# Fitting an antibody to a cyclophilin-like protein

The target was a cyclophilin TM1367-like domain-containing protein from unclassified Euryarchaeota, possibly just one domain of it.

Target sequence: MRSEEMAHVRISFRDGPQVTVEIRDEKTASVRALVDKLPFKSKAQTWGDEVYFSVPFHAPREQDSRMEMEVGEVAFWPDGDAIALFFGPTPISEGLAPMAFSPCNILGRVVGNPAVLKQVKPGTPLEVTRA

Starting antibody Fv: VH: EVQLQQSGAELVKPGASVKLSCTASGFSISRALLHWVKQRPEQGLEWIGRIYVPISDTKYDPKFQGKATITADTSSNTAYLQLSSLTSEDTAVYYCARMGASNYWGQGTTLTVSS VL: DIVLTQSQKFMSTSVGDRVSVTCKASQNEESIIAWYQQKPGQSPKALIYSTDWRLSGVPDRFTGSGSGTDFTLTISNVQSEDLAEYFCQQLSPYFSTFGGGTKLEIK

This is the structural model for those sequences.
């Protein structure tokens, strides 16, 4: 196996899980904005099996933005200036797959088991750092 | 096929209460966010509120605080809208709906409040 | 607070025309604008989500646009079956409001 250096981001929830995110290879506006602003702090919110938190940057909706997500995906939400981590159905999902509230820009995926995010409570402080 | 089947028309007297139902088929409400909307004759759509069923979390438009109570029963796959202290202003069609990219509305329930 | 205004209550057009329904909305983070069609005697049907995202099964002659507080549903090449009332909606994950509606009539 030949590895290129992959950008990784760590999200550390106070008194909760520490999650590593593998950032997509494509250097989209959202990816660049995220990397440029690291490190930063935020607070978690939840929406079904989605954890999201405000970020100190904005990016416009991208060509490959979508609402249909896969378990483990991490995305930037332009309508809320937030990063969302999907680990199961959201309030508007039809079935078991996550559905974003509105089109989101794909950032990457959680490394390992995203179900650990179920522990995260609304209001939990967090920090996002380069991993 | 996803459907929201609403209960039949109601004729009730002022001051009474009524409980309207909305039964889902083709999906489980146990994970769902369901909305209720009022439409009076010759008036537009008014959002009443919604319930996120897994945690019984409700939100209401301020105009319906104290008037409307939204509940759900996962064993029957049914959401409910209870309206209290009925007046002629409550005469309307009431819809239940899922909103979002996958958008489904019930057929509506006509409520008539008449003495 | 959130106010959604559709200033045109009635519009009249002909088959083949292009018509635009307008909506003025509050500037609100975490919310989107959707458009609904309601034909006589029917439940509302969603056409457009998140300003310009056409929903599945909606003809491409329906387009949404707008930014800030000003939003538009445009119907190109109007068909007789487009006779309906059109509503804008401002929707967040937690709350919603509707505009007053615009009735489209075909001459």
């Amino acid at each position: 196996m030949r590895s290129e250096e992959m950008a990784h981001v760590r999200i550390s929830f106070r008194d909760g899980p520490q999650v590593t995110v593998e950032i997509r290879d494509e250097k989209t506006a959202s990816v660049r904005a995220l990397v440029d602003k690291l490190p930063f702090k935020s607070k978690a919110q939840t929406w079904g099996d989605e954890v999201y938190f405000s970020v100190p940057f904005h990016a416009p909706r991208e060509q490959d933005s979508r609402m249909e997500m896969e378990v483990g995906e991490v995305a930037f939400w332009p309508d809320g200036d937030a990063i969302a981590l999907f680990f199961g159905p959201t309030p508007i999902s039809e079935g078991l797959a996550p559905m974003a509230f509105s089109p989101c820009n794909i950032l990457g995926r959680v490394v390992g088991n995203p179900a650990v995010l179920k522990q995260v409570k609304p209001g939990t402080p967090l920090e996002v750092t380069r991993a | 096929e996803v459907q929201l089947q609403q209960s039949g028309a109601e004729l009730v007297k002022p001051g009474a209460s009524v409980k309207l139902s909305c039964t889902a088929s083709g999906f489980s409400i146990s994970r769902a966010l369901l909305h209720w909307v009022k439409q009076r004759p010759e008036q537009g759509l008014e959002w009443i509120g919604r319930i996120y069923v897994p945690i019984s979390d409700t939100k209401y438009d301020p105009k319906f605080q104290g008037k409307a109570t939204i509940t759900a029963d996962t064993s029957s796959n049914t959401a409910y809208l209870q309206l209290s202290s009925l007046t002629s202003e409550d005469t309307a069609v009431y819809y239940c709906a899922r909103m979002g990219a996958s958008n489904y509305w019930g057929q509506g329930t006509t409520l008539t409040v008449s003495s | 607070d959130i106010v959604l205004t559709q200033s045109q209550k009635f519009m009249s057009t002909s088959v083949g025309d292009r018509v635009s329904v307008t909506c003025k909305a509050s500037q609100n983070e975490e919310s989107i604008i959707a458009w609904y069609q309601q034909k006589p005697g029917q439940s509302p049907k969603a056409l457009i989500y998140s300003t310009d995202w056409r929903l599945s099964g909606v003809p491409d002659r329906f387009t949404g646009s707008g930014s800030g507080t000003d939003f538009t549903l445009t119907i190109s090449n109007v068909q007789s079956e487009d006779l309906a009332e059109y509503f804008c909606q401002q929707l967040s994950p937690y709350f919603s409001t509707f505009g007053g509606g615009t009735k489209l009539e075909i001459k």

The site consisted mostly of loops. The antibody's heavy chain (HC) met the target's P89–E94 stretch, while its light chain (LC) covered target W47, R61, M67, D79 and F101–P103.

Below, antibody residues carry HC or LC, numbered sequentially along each chain, and unprefixed residues belong to the target. All structures and changes in binding were predicted, not measured.

## 1. HC S102N

HC S102N appeared detrimental to predicted binding. Serine and asparagine both rested against E94 from this CDR-H3 position, so the contacts did not explain the loss. The starting design remained the baseline.

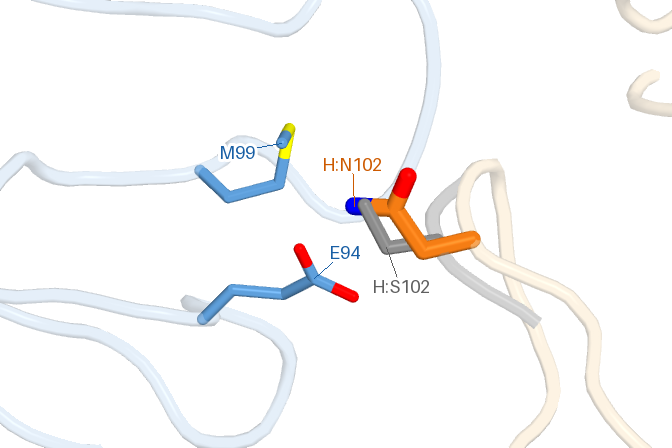
HC S102N, with the old side chain gray, the new one orange, and target E94 and M99 blue. Dashes in these pictures mark polar contacts in a single prediction; only those that persist from model to model count as bonds in the text.

## 2. HC Y52E + LC E30Q + LC S31A + LC W53Y

These mutations moved predicted binding downward. LC Q30 lost the glutamate's packing against W77 and its backbone hydrogen bond with D79. In CDR-L2, LC Y53 still covered M67 but, unlike the larger tryptophan, missed P103. Either loss may have mattered, and the baseline stood.

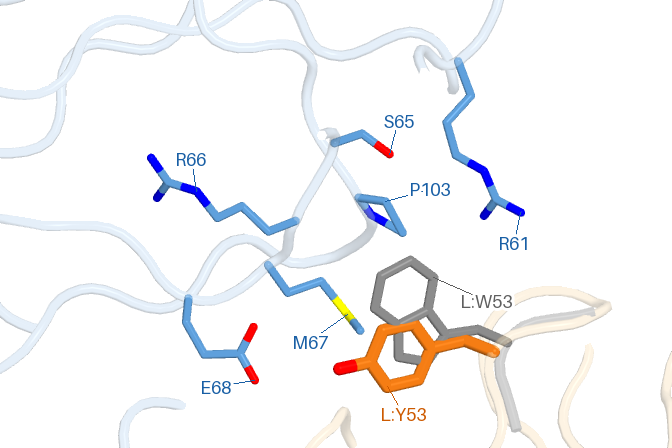
LC W53Y beside target R61, M67 and P103.

## 3. HC G100S + HC S102N + LC E30K + LC Y49W

The modelled interface after these mutations was plausibly more stable, and this candidate became the baseline. In CDR-H3, HC S100 reached I92, where glycine had made no lasting contact, and HC N102 hydrogen-bonded to E94. LC K30 exchanged W77 and D79 for G80, while LC W49 kept the bond to the F101 backbone. No single mutation could be credited.

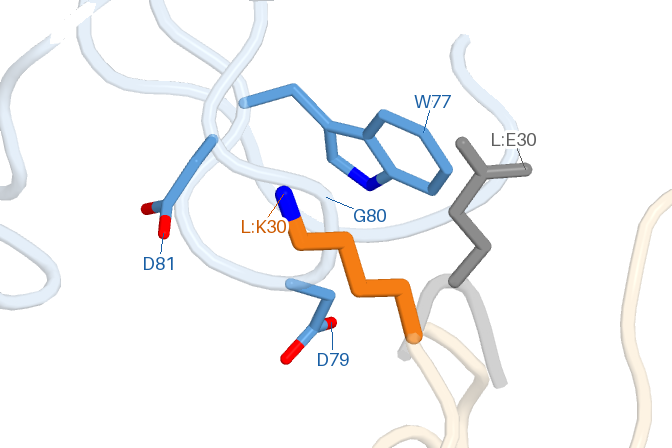
LC E30K near target W77, D79, G80 and D81.

## 4. HC R31F + HC N102D + LC I32L + LC W53E

Predicted binding by this variant trailed far behind the baseline's. No reliable pose emerged, leaving the new contacts unknown. The mutations put acids in place of HC N102, beside acidic E94, and LC W53, which had covered R61, M67 and P103. Repulsion and lost hydrophobic packing were therefore possible causes.

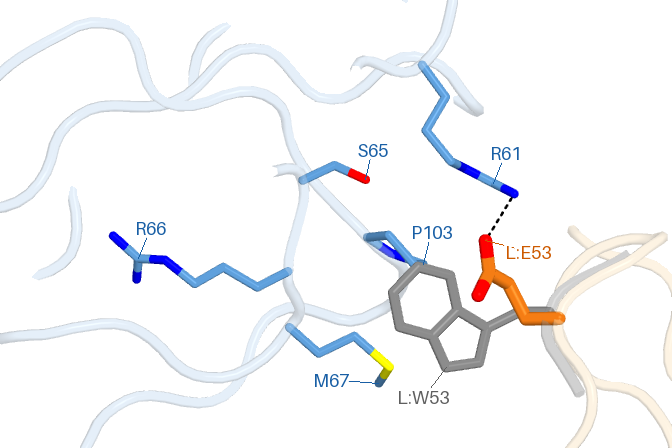
LC W53E with target R61, M67 and P103.

## 5. HC S100E + HC A101V + LC D52Y + LC S92V

This combination appeared highly detrimental to predicted binding. LC D52Y reduced a salt bridge with R61 to simple packing, and HC Y104 lost its hydrogen bond to E94. These losses may have outweighed the new reach of HC E100 to F101 and a salt bridge from LC K30 to D81. HC V101 stayed against M67.

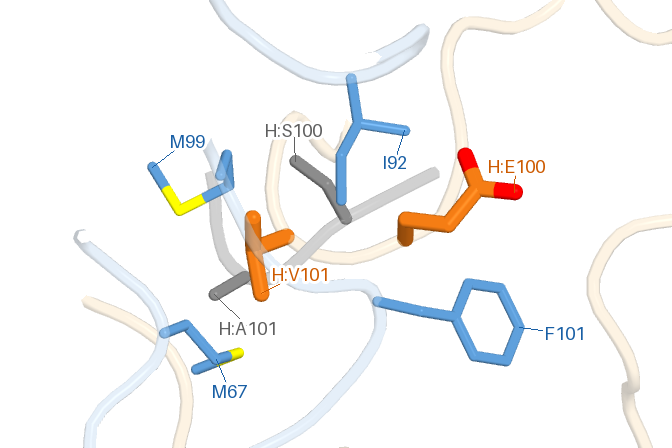
HC A101V + HC S100E among target M67, I92, M99 and F101.

## 6. LC W49Y

LC W49Y moved predicted binding in neither direction. Restoring the framework tyrosine preserved the bond to the F101 backbone and added packing against M67 and S102, while HC N102 lost its hydrogen bond to E94. Either aromatic ring seemed to serve, and the baseline kept tryptophan.

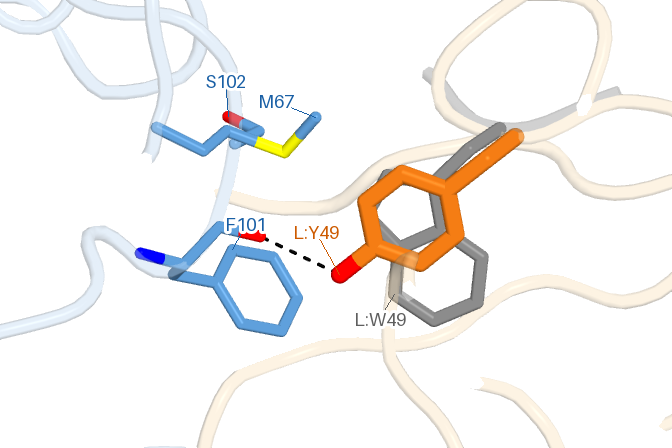
LC W49Y beside target M67, F101 and S102.

## 7. HC Y104R

After HC Y104R, the computed interface was plausibly more stable, and the mutation was carried forward. Tyrosine had touched and hydrogen-bonded to E94; arginine formed a salt bridge, probably a better match for the carboxylate. HC V2 and HC F27 also closed against E94, and HC R98 gained a bond to the I92 backbone, although HC N102 lost its bond to E94.

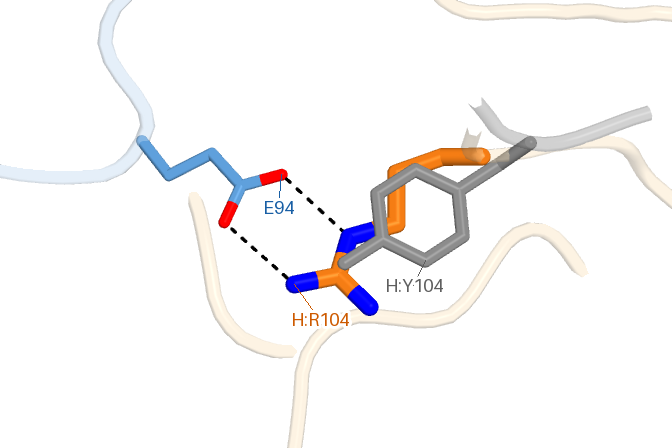
HC Y104R with target E94.

## 8. HC L33Y

Predicted binding by the HC L33Y variant fell far short of the baseline's. This CDR-H1 leucine had held P91 through packing and a backbone-to-backbone hydrogen bond. Tyrosine still touched P91 and bonded to W47, but the backbone bond disappeared. The bulkier ring may have displaced the loop.

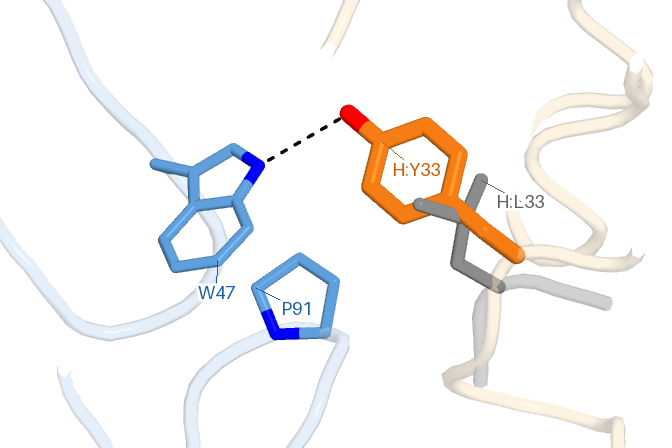
HC L33Y beside target W47 and P91.

## 9. HC R98V + HC N102I + HC R104Y + LC D52S

Together these mutations appeared very harmful to modelled binding. HC R98 had hydrogen-bonded along the P91–S93 backbone, which a valine side chain cannot do. HC I102 leaned on E94, but the salt bridge to that residue vanished, and LC S52 offered R61 only a hydrogen bond. Removing so much polar anchoring probably caused the drop.

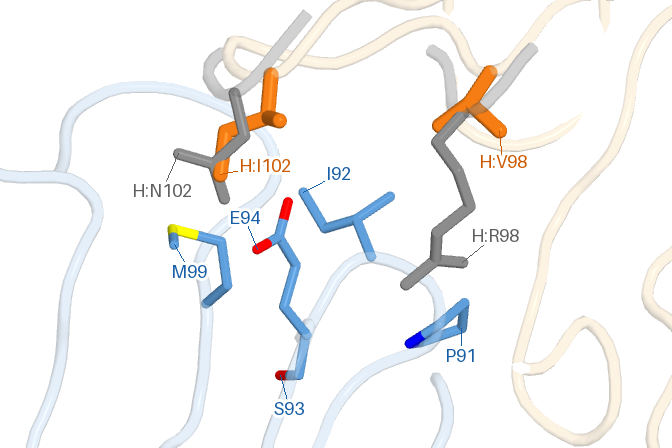
HC R98V + HC N102I near target P91, I92, S93 and E94.

## 10. HC G26S + LC S50I + LC L91A + LC P93G

This set sent predicted binding sharply downward. The antibody could not be placed with confidence, so only the old contacts offered clues. LC S50 had hydrogen-bonded to D79 and, through its backbone, R61, a polar setting for isoleucine. Shrinking LC L91 and LC P93 in CDR-L3 presumably uncovered F101 and W47.

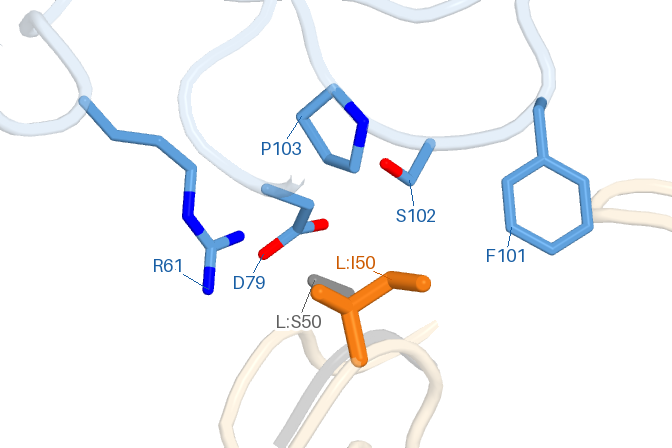
LC S50I, laid onto the earlier design's pose, with target R61, D79 and F101.

## 11. HC R98L + HC R104H + LC K30N + LC L91F

With these mutations, the modelled interface was plausibly less stable. HC L98, like valine before it, lost the bonds to the P91–S93 backbone. HC H104 met E94 with a hydrogen bond instead of a salt bridge, while LC F91 remained against F101. The missing arginines were the likeliest explanation.

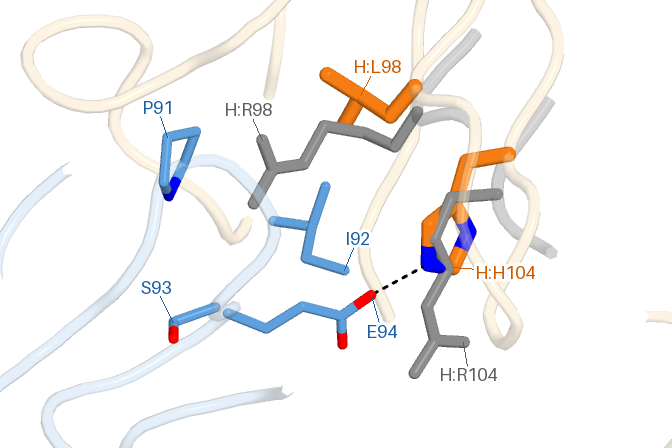
HC R98L + HC R104H beside target P91, I92, S93 and E94.

## 12. HC Y52L + LC I32N + LC P93Y + LC Y94F

This candidate trailed the baseline in predicted binding. LC Y93 kept the proline's partners, W47 and F101, and also reached target Y52 and W77. HC L52 still touched P91, but LC N32 lost the isoleucine's packing against D79. Broader aromatic contact was apparently insufficient, though the responsible mutation remained unclear.

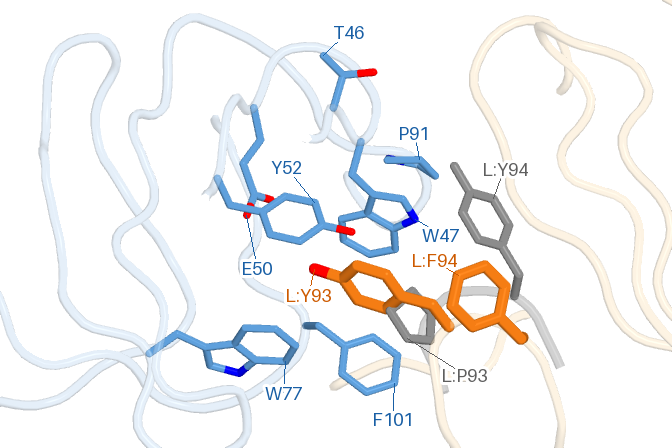
LC P93Y + LC Y94F among target T46, W47, Y52, W77 and F101.

## 13. HC S28T + HC Y52N + HC M99F + LC Y94D

This combination appeared beneficial to predicted binding and became the baseline. The contacts explained little: HC T28 and LC D94 made no persistent contact, HC N52 only grazed P91, where tyrosine had packed, and HC F99 brushed I92 and F101. HC L33 gained packing against W47, suggesting an indirect adjustment of the loops.

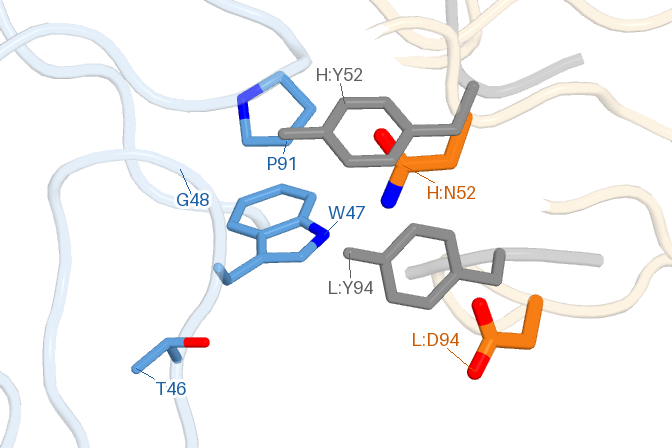
HC Y52N + LC Y94D near target T46, W47, G48 and P91.

## 14. HC F27S + HC L33I + HC N102D + HC R104P

These mutations drove predicted binding steeply downward. Around E94, HC P104 gave up the salt bridge, HC S27 lost most of the packing, and HC D102 introduced a like charge, also close to E68. HC I33 lost the backbone bond with P91 and the contact with W47. Any of these could have contributed.

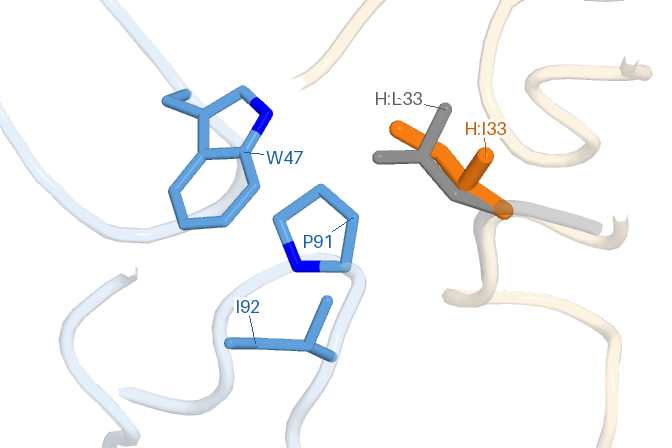
HC L33I with target W47, P91 and I92.

## 15. HC F99W

The computed interface after HC F99W was plausibly much less stable. Neither ring made more than glancing contact with the target. However, HC R98 lost its bond to the I92 backbone, HC F27 its packing against E94, and LC P93 its packing against W47. The larger indole may have disturbed CDR-H3 and its neighbours, and phenylalanine was retained.

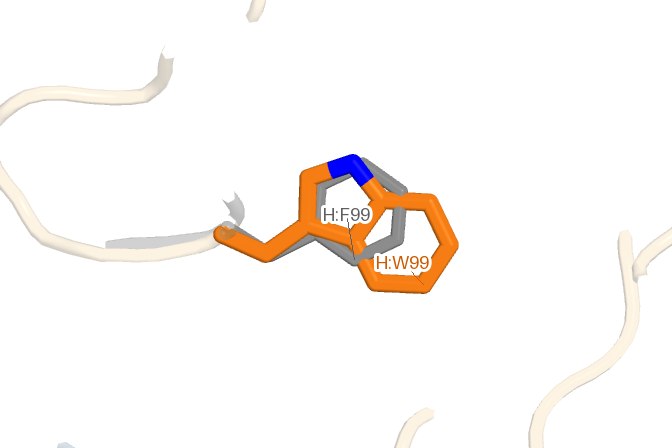
HC F99W, with no target residue near enough to draw.

## The resulting design

Candidate 13 was the best overall, with predicted binding far better than at the start. It carried HC S28T + HC Y52N + HC M99F + HC G100S + HC S102N + HC Y104R + LC E30K + LC Y49W + LC Y94D.

Final sequence: VH: EVQLQQSGAELVKPGASVKLSCTASGFTISRALLHWVKQRPEQGLEWIGRINVPISDTKYDPKFQGKATITADTSSNTAYLQLSSLTSEDTAVYYCARFSANNRWGQGTTLTVSS VL: DIVLTQSQKFMSTSVGDRVSVTCKASQNEKSIIAWYQQKPGQSPKALIWSTDWRLSGVPDRFTGSGSGTDFTLTISNVQSEDLAEYFCQQLSPDFSTFGGGTKLEIK

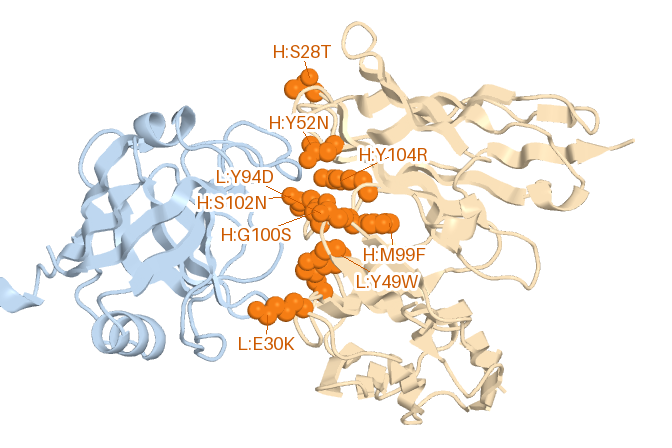
The whole final complex, with the target pale blue, the antibody pale orange and side chains changed from the start as orange spheres.

Along the target's P91–E94 loop, the predictions favored arginine at HC 104 to pair with E94, the only gain isolated by a single mutation. They also favored leucine at HC 33 against P91 and, judging from combined mutations, arginine at HC 98 to hydrogen-bond with the loop's backbone.

On the LC side, where the evidence came mostly from combinations, they favored aspartate at LC 52 for R61, a small polar residue at LC 50 for D79, and tryptophan at LC 53 over M67 and P103. Hydrophobic side chains at LC 32, LC 91 and LC 93 surrounded F101, and LC 49 accepted tyrosine or tryptophan.

The predictions argued against giving up the salt bridges to R61 and E94, placing an acid at HC 102, or adding bulk through tyrosine at HC 33 or tryptophan at HC 99.